The target is a class I SAM-dependent methyltransferase from Shewanella.

Target sequence: MSTVFYNDYAEILAAQYLSKTFEEVHSSWLHHLLPLLTKNTLSILDVGAGSGRDVYYLAEKAQGKETQIIAVEPAVVLAKMGQVLTRDLPVRWIEDGLPQLQKVVGLAQQFDLILLSAVWMHLSPSERPLALVTLSRLLNSTGLLVISLRHGPSPDARVMHPVSVDELLTLAADCQLQLLDLSQDETDKLGRSQVHWQTLVFTPKLMPNVNAPESSVIIQERLNAD

Starting nanobody, numbered sequentially and not by an antibody scheme: QVQLQESGGGLVQAGGSLRLSCAASGRTSRIARMGWFRQAPGKEREFVAAIIWSNGITNYADSVKGRFTISRDNAKNTVYLQMNSLKPEDTAVYYCAAAHSTRTDSKYNYWGQGTQVTVSS

Computed backbone of the complex, before any changes:
């Protein structure tokens, strides 16, 4: 196997991804994304962008005149595929990687959305603290950090490491990030029966002691009885 | 898992006050929002109040606005419902709930056993 996850099953996986939408894959957090796509100025960082499915959608759906999308992919073959897919879209591809993201950090900018889809399990436990510090510093004060976690057997410990919601929550708290959403366990969209996914959405913590008034628009809370 | 335990219910005269407490234990870092619901005999469970765990932003049902106050104590992992100017219509089992999402239209993932509040005329 000369490339990342998608090349082993190219004909089958390409058809599956072409038949599926970003919205099906990311359904558990999509409601946090949709308001961002309406912003006039929008900056997005996709870390581990792979062959470009997610950045293609984001570039197509963003409504703002000043949308900027940076796709980071250390695997050269996948990045080339993504560059071809997004060649007519305003997507900038950078060869960079976690935990340092040295080239991205060197741009001296922050982002409204940072997406790590199917990336976190590739970081060793020892790399994760620095990775999250780096990501938190790249996030603007109202931005969203979205991390998907792959639960399931780790076929090669040198390639994939176990993930933990509670480990990530602890690291996020140390980085002054607050939890906006933790999805239920989602079955694998590619049909792997022992693989389950959860997505976490974070934003930077607000300043302490804010006494926010009750909203002038009261939205009825949903009852979700079991 | 997260466990929720309500306390502070009881019998009170109309016009009186009660304070309910809900202590969260277990994996409480998974909590983004906590709330109170109530269910009167023969009625569906209804929303009362909610609070965003991290920043304290609150939301209230119209029927309790101005009379009830939700608050939190981060050190004790506890949320409170101060109920003032109680009416017989407030008689219900009150349930504490916790959610993984700050969105008000998202479901609540964890529920307490409930505590009875009875307001007599």
């Amino acid at each position: 196997m000369s490339t990342v996850f998608y090349n082993d099953y190219a004909e089958i996986l390409a058809a599956q991804y072409l038949s599926k939408t970003f919205e099906e894959v990311h359904s558990s957090w999509l409601h946090h994304l949709l308001p961002l796509l309406t912003k006039n100025t929008l900056s997005i960082l996709d870390v581990g962008a792979g062959s470009g499915r997610d950045v293609y959608y984001l570039a197509e759906k963003a409504q703002g005149k000043e949308t900027q999308i940076i796709a980071v992919e250390p695997a050269v073959v996948l990045a080339k595929m993504g560059q071809v897919l997004t060649r007519d879209l305003p997507v900038r591809w950078i060869e960079d990687g976690l935990p340092q993201l040295q080239k991205v950090v060197g741009l001296a900018q922050q982002f409204d959305l940072i997406l790590l889809s199917a990336v976190w399990m590739h970081l060793s436990p020892s790399e994760r603290p620095l990775a999250l510090v780096t990501l938190s510093r790249l996030l603007n004060s109202t931005g969203l950090l979205v991390i998907s976690l792959r639960h399931g057997p780790s076929p090669d410990a040198r390639v994939m490491h176990p993930v933990s919601v509670d480990e990530l929550l602890t690291l996020a708290a140390d980085c002054q990030l607050q939890l906006l959403d933790l999805s239920q366990d989602e079955t694998d969209k590619l049909g792997r029966s022992q693989v389950h996914w959860q997505t976490l959405v974070f934003t930077p913590k607000l300043m302490p002691n804010v006494n926010a008034p009750e909203s002038s628009v009261i939205i009825q809370e949903r009852l979700n009885a079991d | 898992q997260v466990q929720l335990q309500e306390s502070g219910g009881g019998l009170v005269q109309a016009g009186g006050s009660l304070r309910l407490s809900c202590a969260a234990s277990g994996r409480t870092s998974r909590i983004a929002r906590m709330g109170w619901f109530r269910q009167a005999p023969g009625k569906e469970r209804e929303f009362v109040a909610a609070i965003i765990w991290s920043n304290g932003i609150t939301n209230y049902a119209d029927s309790v606005k101005g009379r009830f106050t939700i608050s939190r104590d981060n050190a004790k992992n506890t949320v409170y419902l101060q109920m003032n100017s109680l009416k017989p219509e407030d008689t219900a089992v009150y349930y504490c709930a916790a959610a993984h999402s700050t969105r008000t239209d998202s479901k609540y993932n964890y529920w307490g056993q409930g505590t009875q509040v009875t307001v007599s005329s």

Every structure and every effect on binding described here comes from computation, not from experiment.

## Position 55 in CDR2

In what direction, if any, does Asn55→Asp move predicted binding to the target? It stays about where it is. The binder's Asn55 only grazes the target's Gln178 and Leu206, and Asp grazes Leu206 alone. Elsewhere, the binder's Arg30 loses contact with the target's Leu169. A position this peripheral seems able to take a negative charge with little consequence. The starting sequence remains the working design.

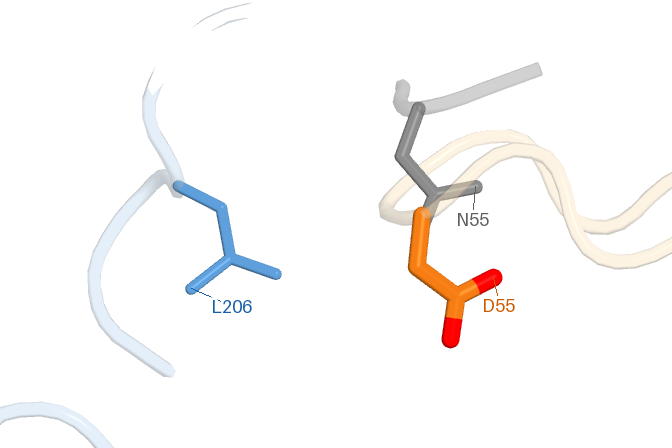
Asn55→Asp beside the target's Leu206, with the old side chain in gray, the new one in orange and target residues in blue. Dashes in these pictures mark polar contacts in a single prediction; the text goes by what most predictions agree on, which may be fewer bonds.

## Position 103 in CDR3

With Arg103→Thr, is the binder expected to hold the target more firmly? No, far less firmly. Arg103 hydrogen-bonds to the target's His31 and lies against both His31 and His32, on a helix. The mutant yields no reliable bound structure, so its contacts cannot be read. Thr is probably too short to reach these histidines, and Arg stays.

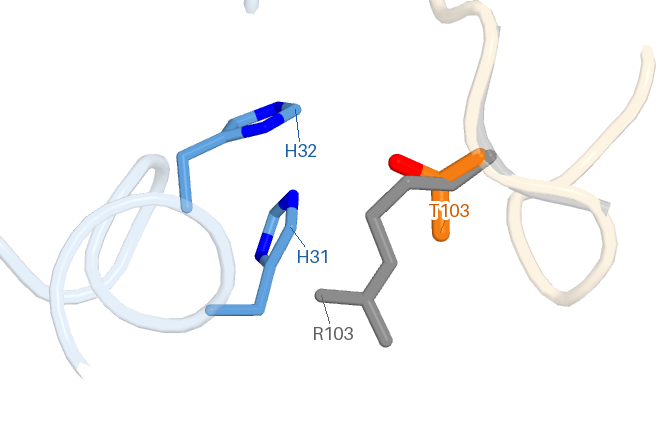
Arg103→Thr, overlaid on the earlier design's pose, with the target's His31 and His32.

## Position 104 in CDR3

Is the Thr104→Glu mutant a stronger predicted binder than the working design? No, it is about equivalent. Thr104 rests against the target's Glu221 and forms a backbone hydrogen bond with its Arg222, whereas Glu keeps no consistent contact. The binder shifts: its Arg33 and Phe47 lose the target's Glu221, and its Lys107 loses the target's Asn224. Repulsion between the glutamates could cause this, but the contacts do not explain why the losses cost so little. Thr is kept.

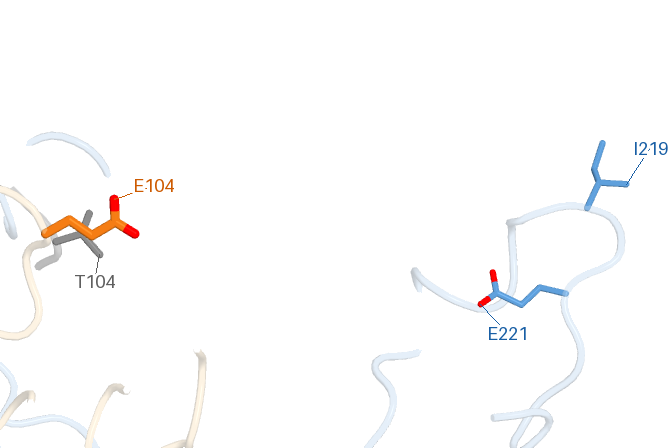
Thr104→Glu near the target's Ile219 and Glu221.

## Position 29 in CDR1

Which way, if at all, does Ser29→Asp move computed binding? Upward. Both Ser and Asp sit against the target's Leu169, so the visible gain lies next door. The binder's Arg27 adds hydrogen bonds to the target's Thr170 and to the backbone of its Asp166, although the binder's Arg30 loses touch with the target's Val165. The new carboxylate may help hold Arg27 in a good orientation toward this helix. The mutant becomes the working design.

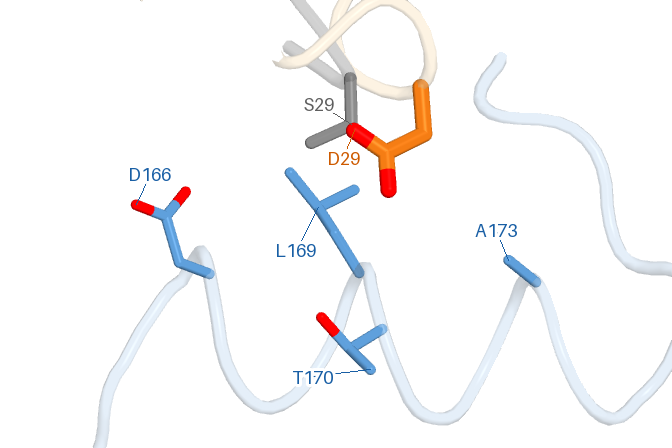
Ser29→Asp with the target's Asp166, Leu169, Thr170 and Ala173.

## Position 27 in CDR1

Would Arg27→Lys give the binder a firmer predicted hold? No, a looser one. Lys preserves the packing and the salt bridge with the target's Asp166, but not the hydrogen bonds to Thr170 and the Asp166 backbone. New packing by the binder's Arg30, Phe37 and Asn59 does not compensate. Positive charge alone appears insufficient, since Arg's broad guanidinium group can serve several acceptors more readily than Lys's compact amine. Arg is retained.

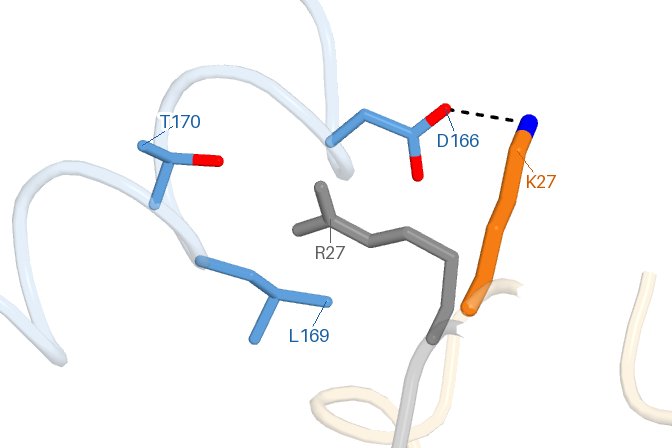
Arg27→Lys facing the target's Asp166, Leu169 and Thr170.

## Position 100 in CDR3

Is the His100→Arg mutant modelled as a stronger binder than the working design? No, as a far weaker one. His100 packs against Leu182, on a strand of the target, and their backbones share a hydrogen bond. With Arg, no dependable placement of the binder emerges. A longer, charged side chain may fit poorly beside this leucine and disturb the backbone pairing. His stays.

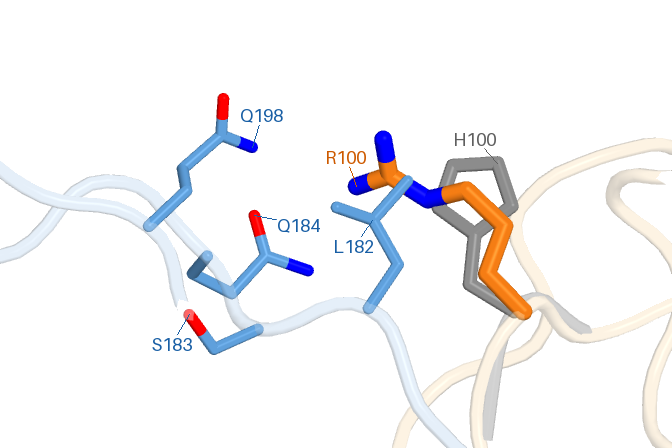
His100→Arg, overlaid on the earlier design's pose, with the target's Leu182, Ser183, Gln184 and Gln198.

## Position 102 in CDR3

Where does Thr102→Met take predicted binding? Sharply downward. Thr102 lies against the target's Leu180 and hydrogen-bonds to its backbone through both main chain and side chain. Met keeps the packing and the main-chain bond and also reaches the target's His32, but it has no hydroxyl, and the binder shifts. The small polar side chain probably fixes CDR3 against the strand in a way that extra hydrophobic bulk cannot. The mutation is dropped.

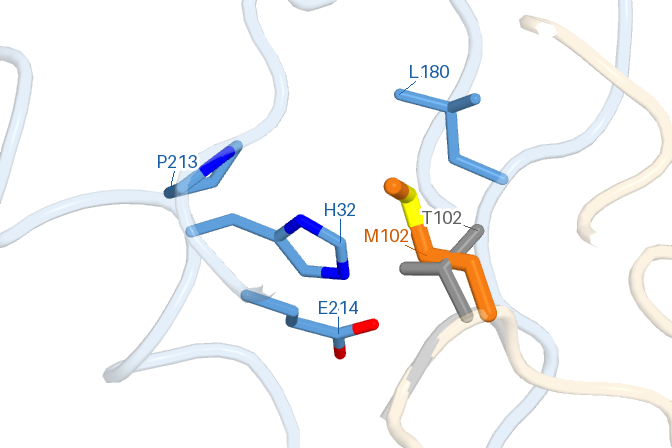
Thr102→Met among the target's His32, Leu180, Pro213 and Glu214.

## Position 101 in CDR3

With Ser101→His, should the binder grip more tightly in the model? No, much less tightly. Ser101 sits against the target's Asp181 and hydrogen-bonds to it, between the binder residues that pair with the strand's backbone. The mutant has no trustworthy bound arrangement. His can form hydrogen bonds too, but its ring is likely too large for so close an approach. Ser is kept.

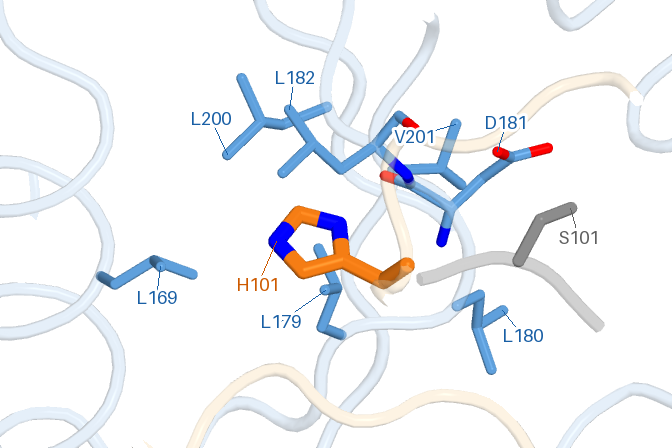
Ser101→His, overlaid on the earlier design's pose, with target residues including Leu179, Leu180, Asp181 and Leu182.

## Position 108 in CDR3

Is the Tyr108→Phe mutant predicted to bind more strongly than the working design? No, far more weakly. Tyr108 hydrogen-bonds to Glu221, in a loop near the target's C-terminal end, and with Phe the complex cannot be modelled with confidence. Because the mutation removes only the hydroxyl, that bond is the likeliest thing missed. Tyr stays.

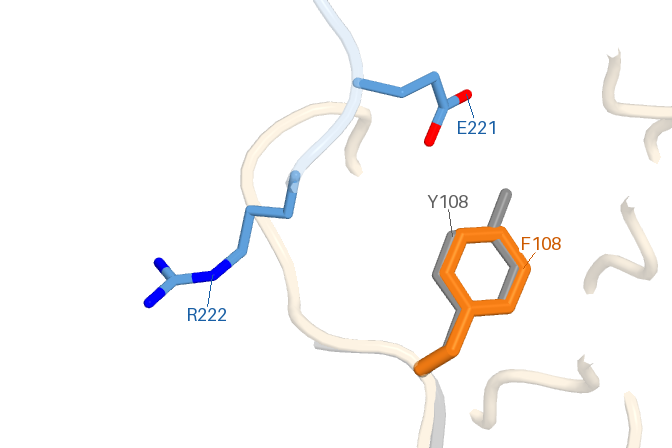
Tyr108→Phe, overlaid on the earlier design's pose, with the target's Glu221 and Arg222.

## An aromatic residue at position 100

In what direction, if any, does His100→Tyr move expected binding? Downward. Tyr keeps both the backbone hydrogen bond and the packing with the target's Leu182, so the contacts do not explain the decline. Arg and Tyr are both larger than His and both fare worse, which suggests limited room here. The working design keeps His.

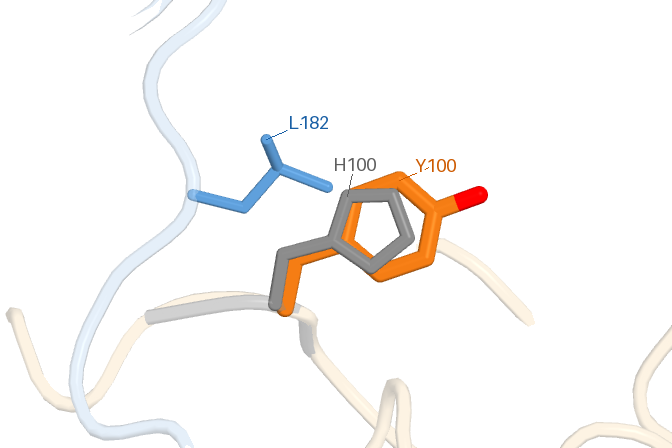
His100→Tyr beside the target's Leu182.

## Position 57 in CDR2

Does Ile57→Ser give the binder a firmer computed hold? Yes, a firmer one. Ile57 only brushes the target's Ala212, and Ser brushes Ala212 and Pro213, too small a difference to account for the gain. A small polar residue may simply suit this edge of the interface better than a hydrophobic one with little to pack against. Ser57 joins Asp29 in the working design.

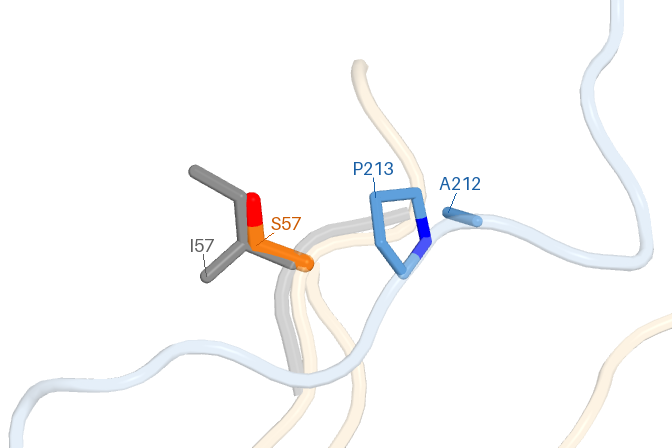
Ile57→Ser near the target's Ala212 and Pro213.

## An amide at position 104

Is the Thr104→Asn mutant a stronger binder by prediction? No, it is roughly equivalent. In the current working design, Thr104 lies against the target's Ile219 and Glu221. Asn keeps these contacts, adds packing with the target's Gln220, and hydrogen-bonds to the backbones of Gln220 and Arg222. The binder's Asn59 gains a bond to the Ile219 backbone, while its Tyr108 stops packing on Glu221. New hydrogen bonds need not bring a net gain, perhaps because they replace bonds to water. Thr remains.

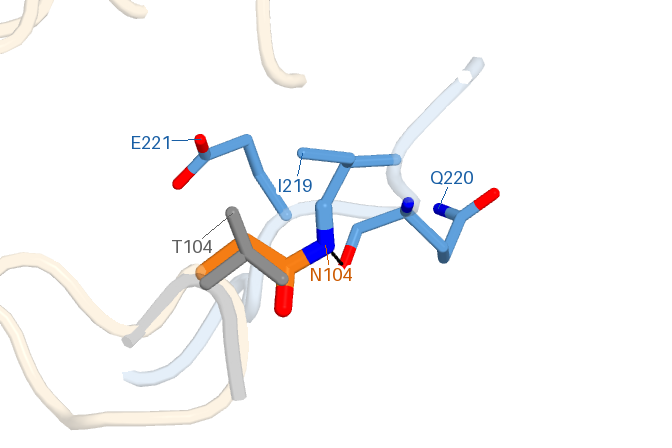
Thr104→Asn with the target's Ile219, Gln220 and Glu221.

## Position 30 in CDR1

Which way, if at all, does Arg30→Tyr shift modelled binding? Upward. Arg30 forms a salt bridge with the target's Asp166 and touches its Leu169. Tyr replaces the salt bridge with a hydrogen bond and packs against Val165, Asp166, Leu169 and Leu182, bridging the target's helix and strand. The ring seems well matched to this largely hydrophobic patch, while the hydroxyl still satisfies the aspartate. Although the binder's Asp105 loses a backbone hydrogen bond to the target's Arg222, the mutant becomes the working design.

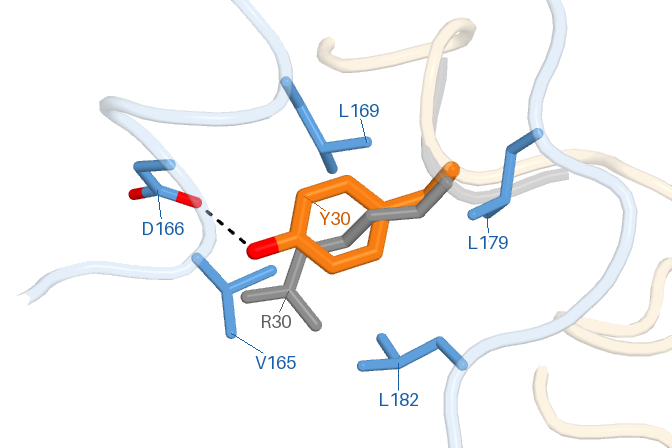
Arg30→Tyr with the target's Val165, Asp166, Leu169, Leu179 and Leu182.

## An imidazole at position 30

With Tyr30→His, is the binder expected to hold on more firmly? No, far less firmly. His still hydrogen-bonds to the target's Asp166 and touches Leu169, but gives up the packing on Val165, Asp166 and Leu182. Both His and Arg engage the aspartate yet cover less of the patch than Tyr, so broad packing is probably what sets Tyr apart. Tyr is kept.

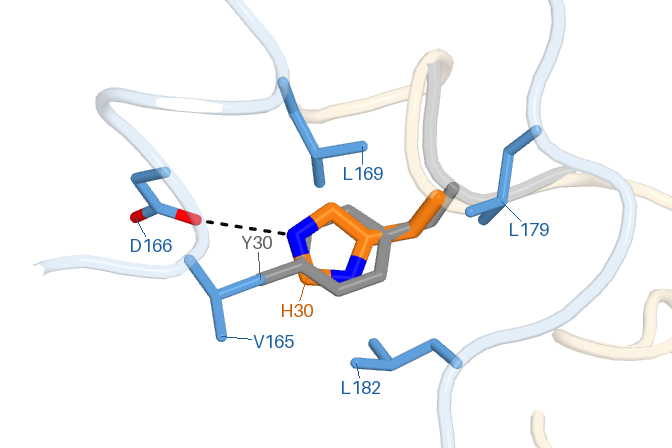
Tyr30→His with the target's Val165, Asp166, Leu169, Leu179 and Leu182.

## The resulting design

Which design comes out best overall? The one carrying Ser29→Asp, Arg30→Tyr and Ile57→Ser. It is predicted to bind far better than the starting nanobody, and its interface is modelled with confidence.

Final sequence: QVQLQESGGGLVQAGGSLRLSCAASGRTDYIARMGWFRQAPGKEREFVAAIIWSNGSTNYADSVKGRFTISRDNAKNTVYLQMNSLKPEDTAVYYCAAAHSTRTDSKYNYWGQGTQVTVSS

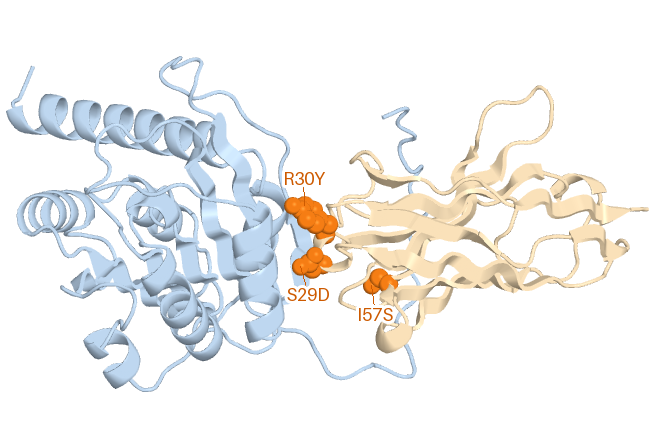
The whole final complex, with the target in pale blue, the binder in pale orange and the side chains that differ from the start as orange spheres.

## What the target wants

What do the predictions favor in a binder? Along the target's Leu180–Leu182 strand, they favor close backbone pairing by CDR3, with His at binder position 100 and small hydroxyl side chains at 101 and 102. Every larger replacement tried in this stretch lowers predicted binding. Beside it, position 103 does far better with a long Arg reaching the target's His31 than with Thr.

At the helix bearing the target's Asp166, the predictions favor Arg over Lys at binder position 27, with Asp nearby at 29. Position 30 does best with Tyr, which covers the target's Val165, Leu169 and Leu182 while bonding to Asp166. The smaller His ring is one to avoid.

At the target's C-terminal loop, they favor keeping the hydroxyl of the binder's Tyr108 for the target's Glu221. The binder's Arg33 also forms a salt bridge with Glu221, and its Phe37, Arg45 and Trp111 pack against the target's Leu223, though no mutation tests these. Binder positions 55 and 104 tolerate the changes tried without benefit, while at the lightly touching position 57, small polar Ser is favored over Ile.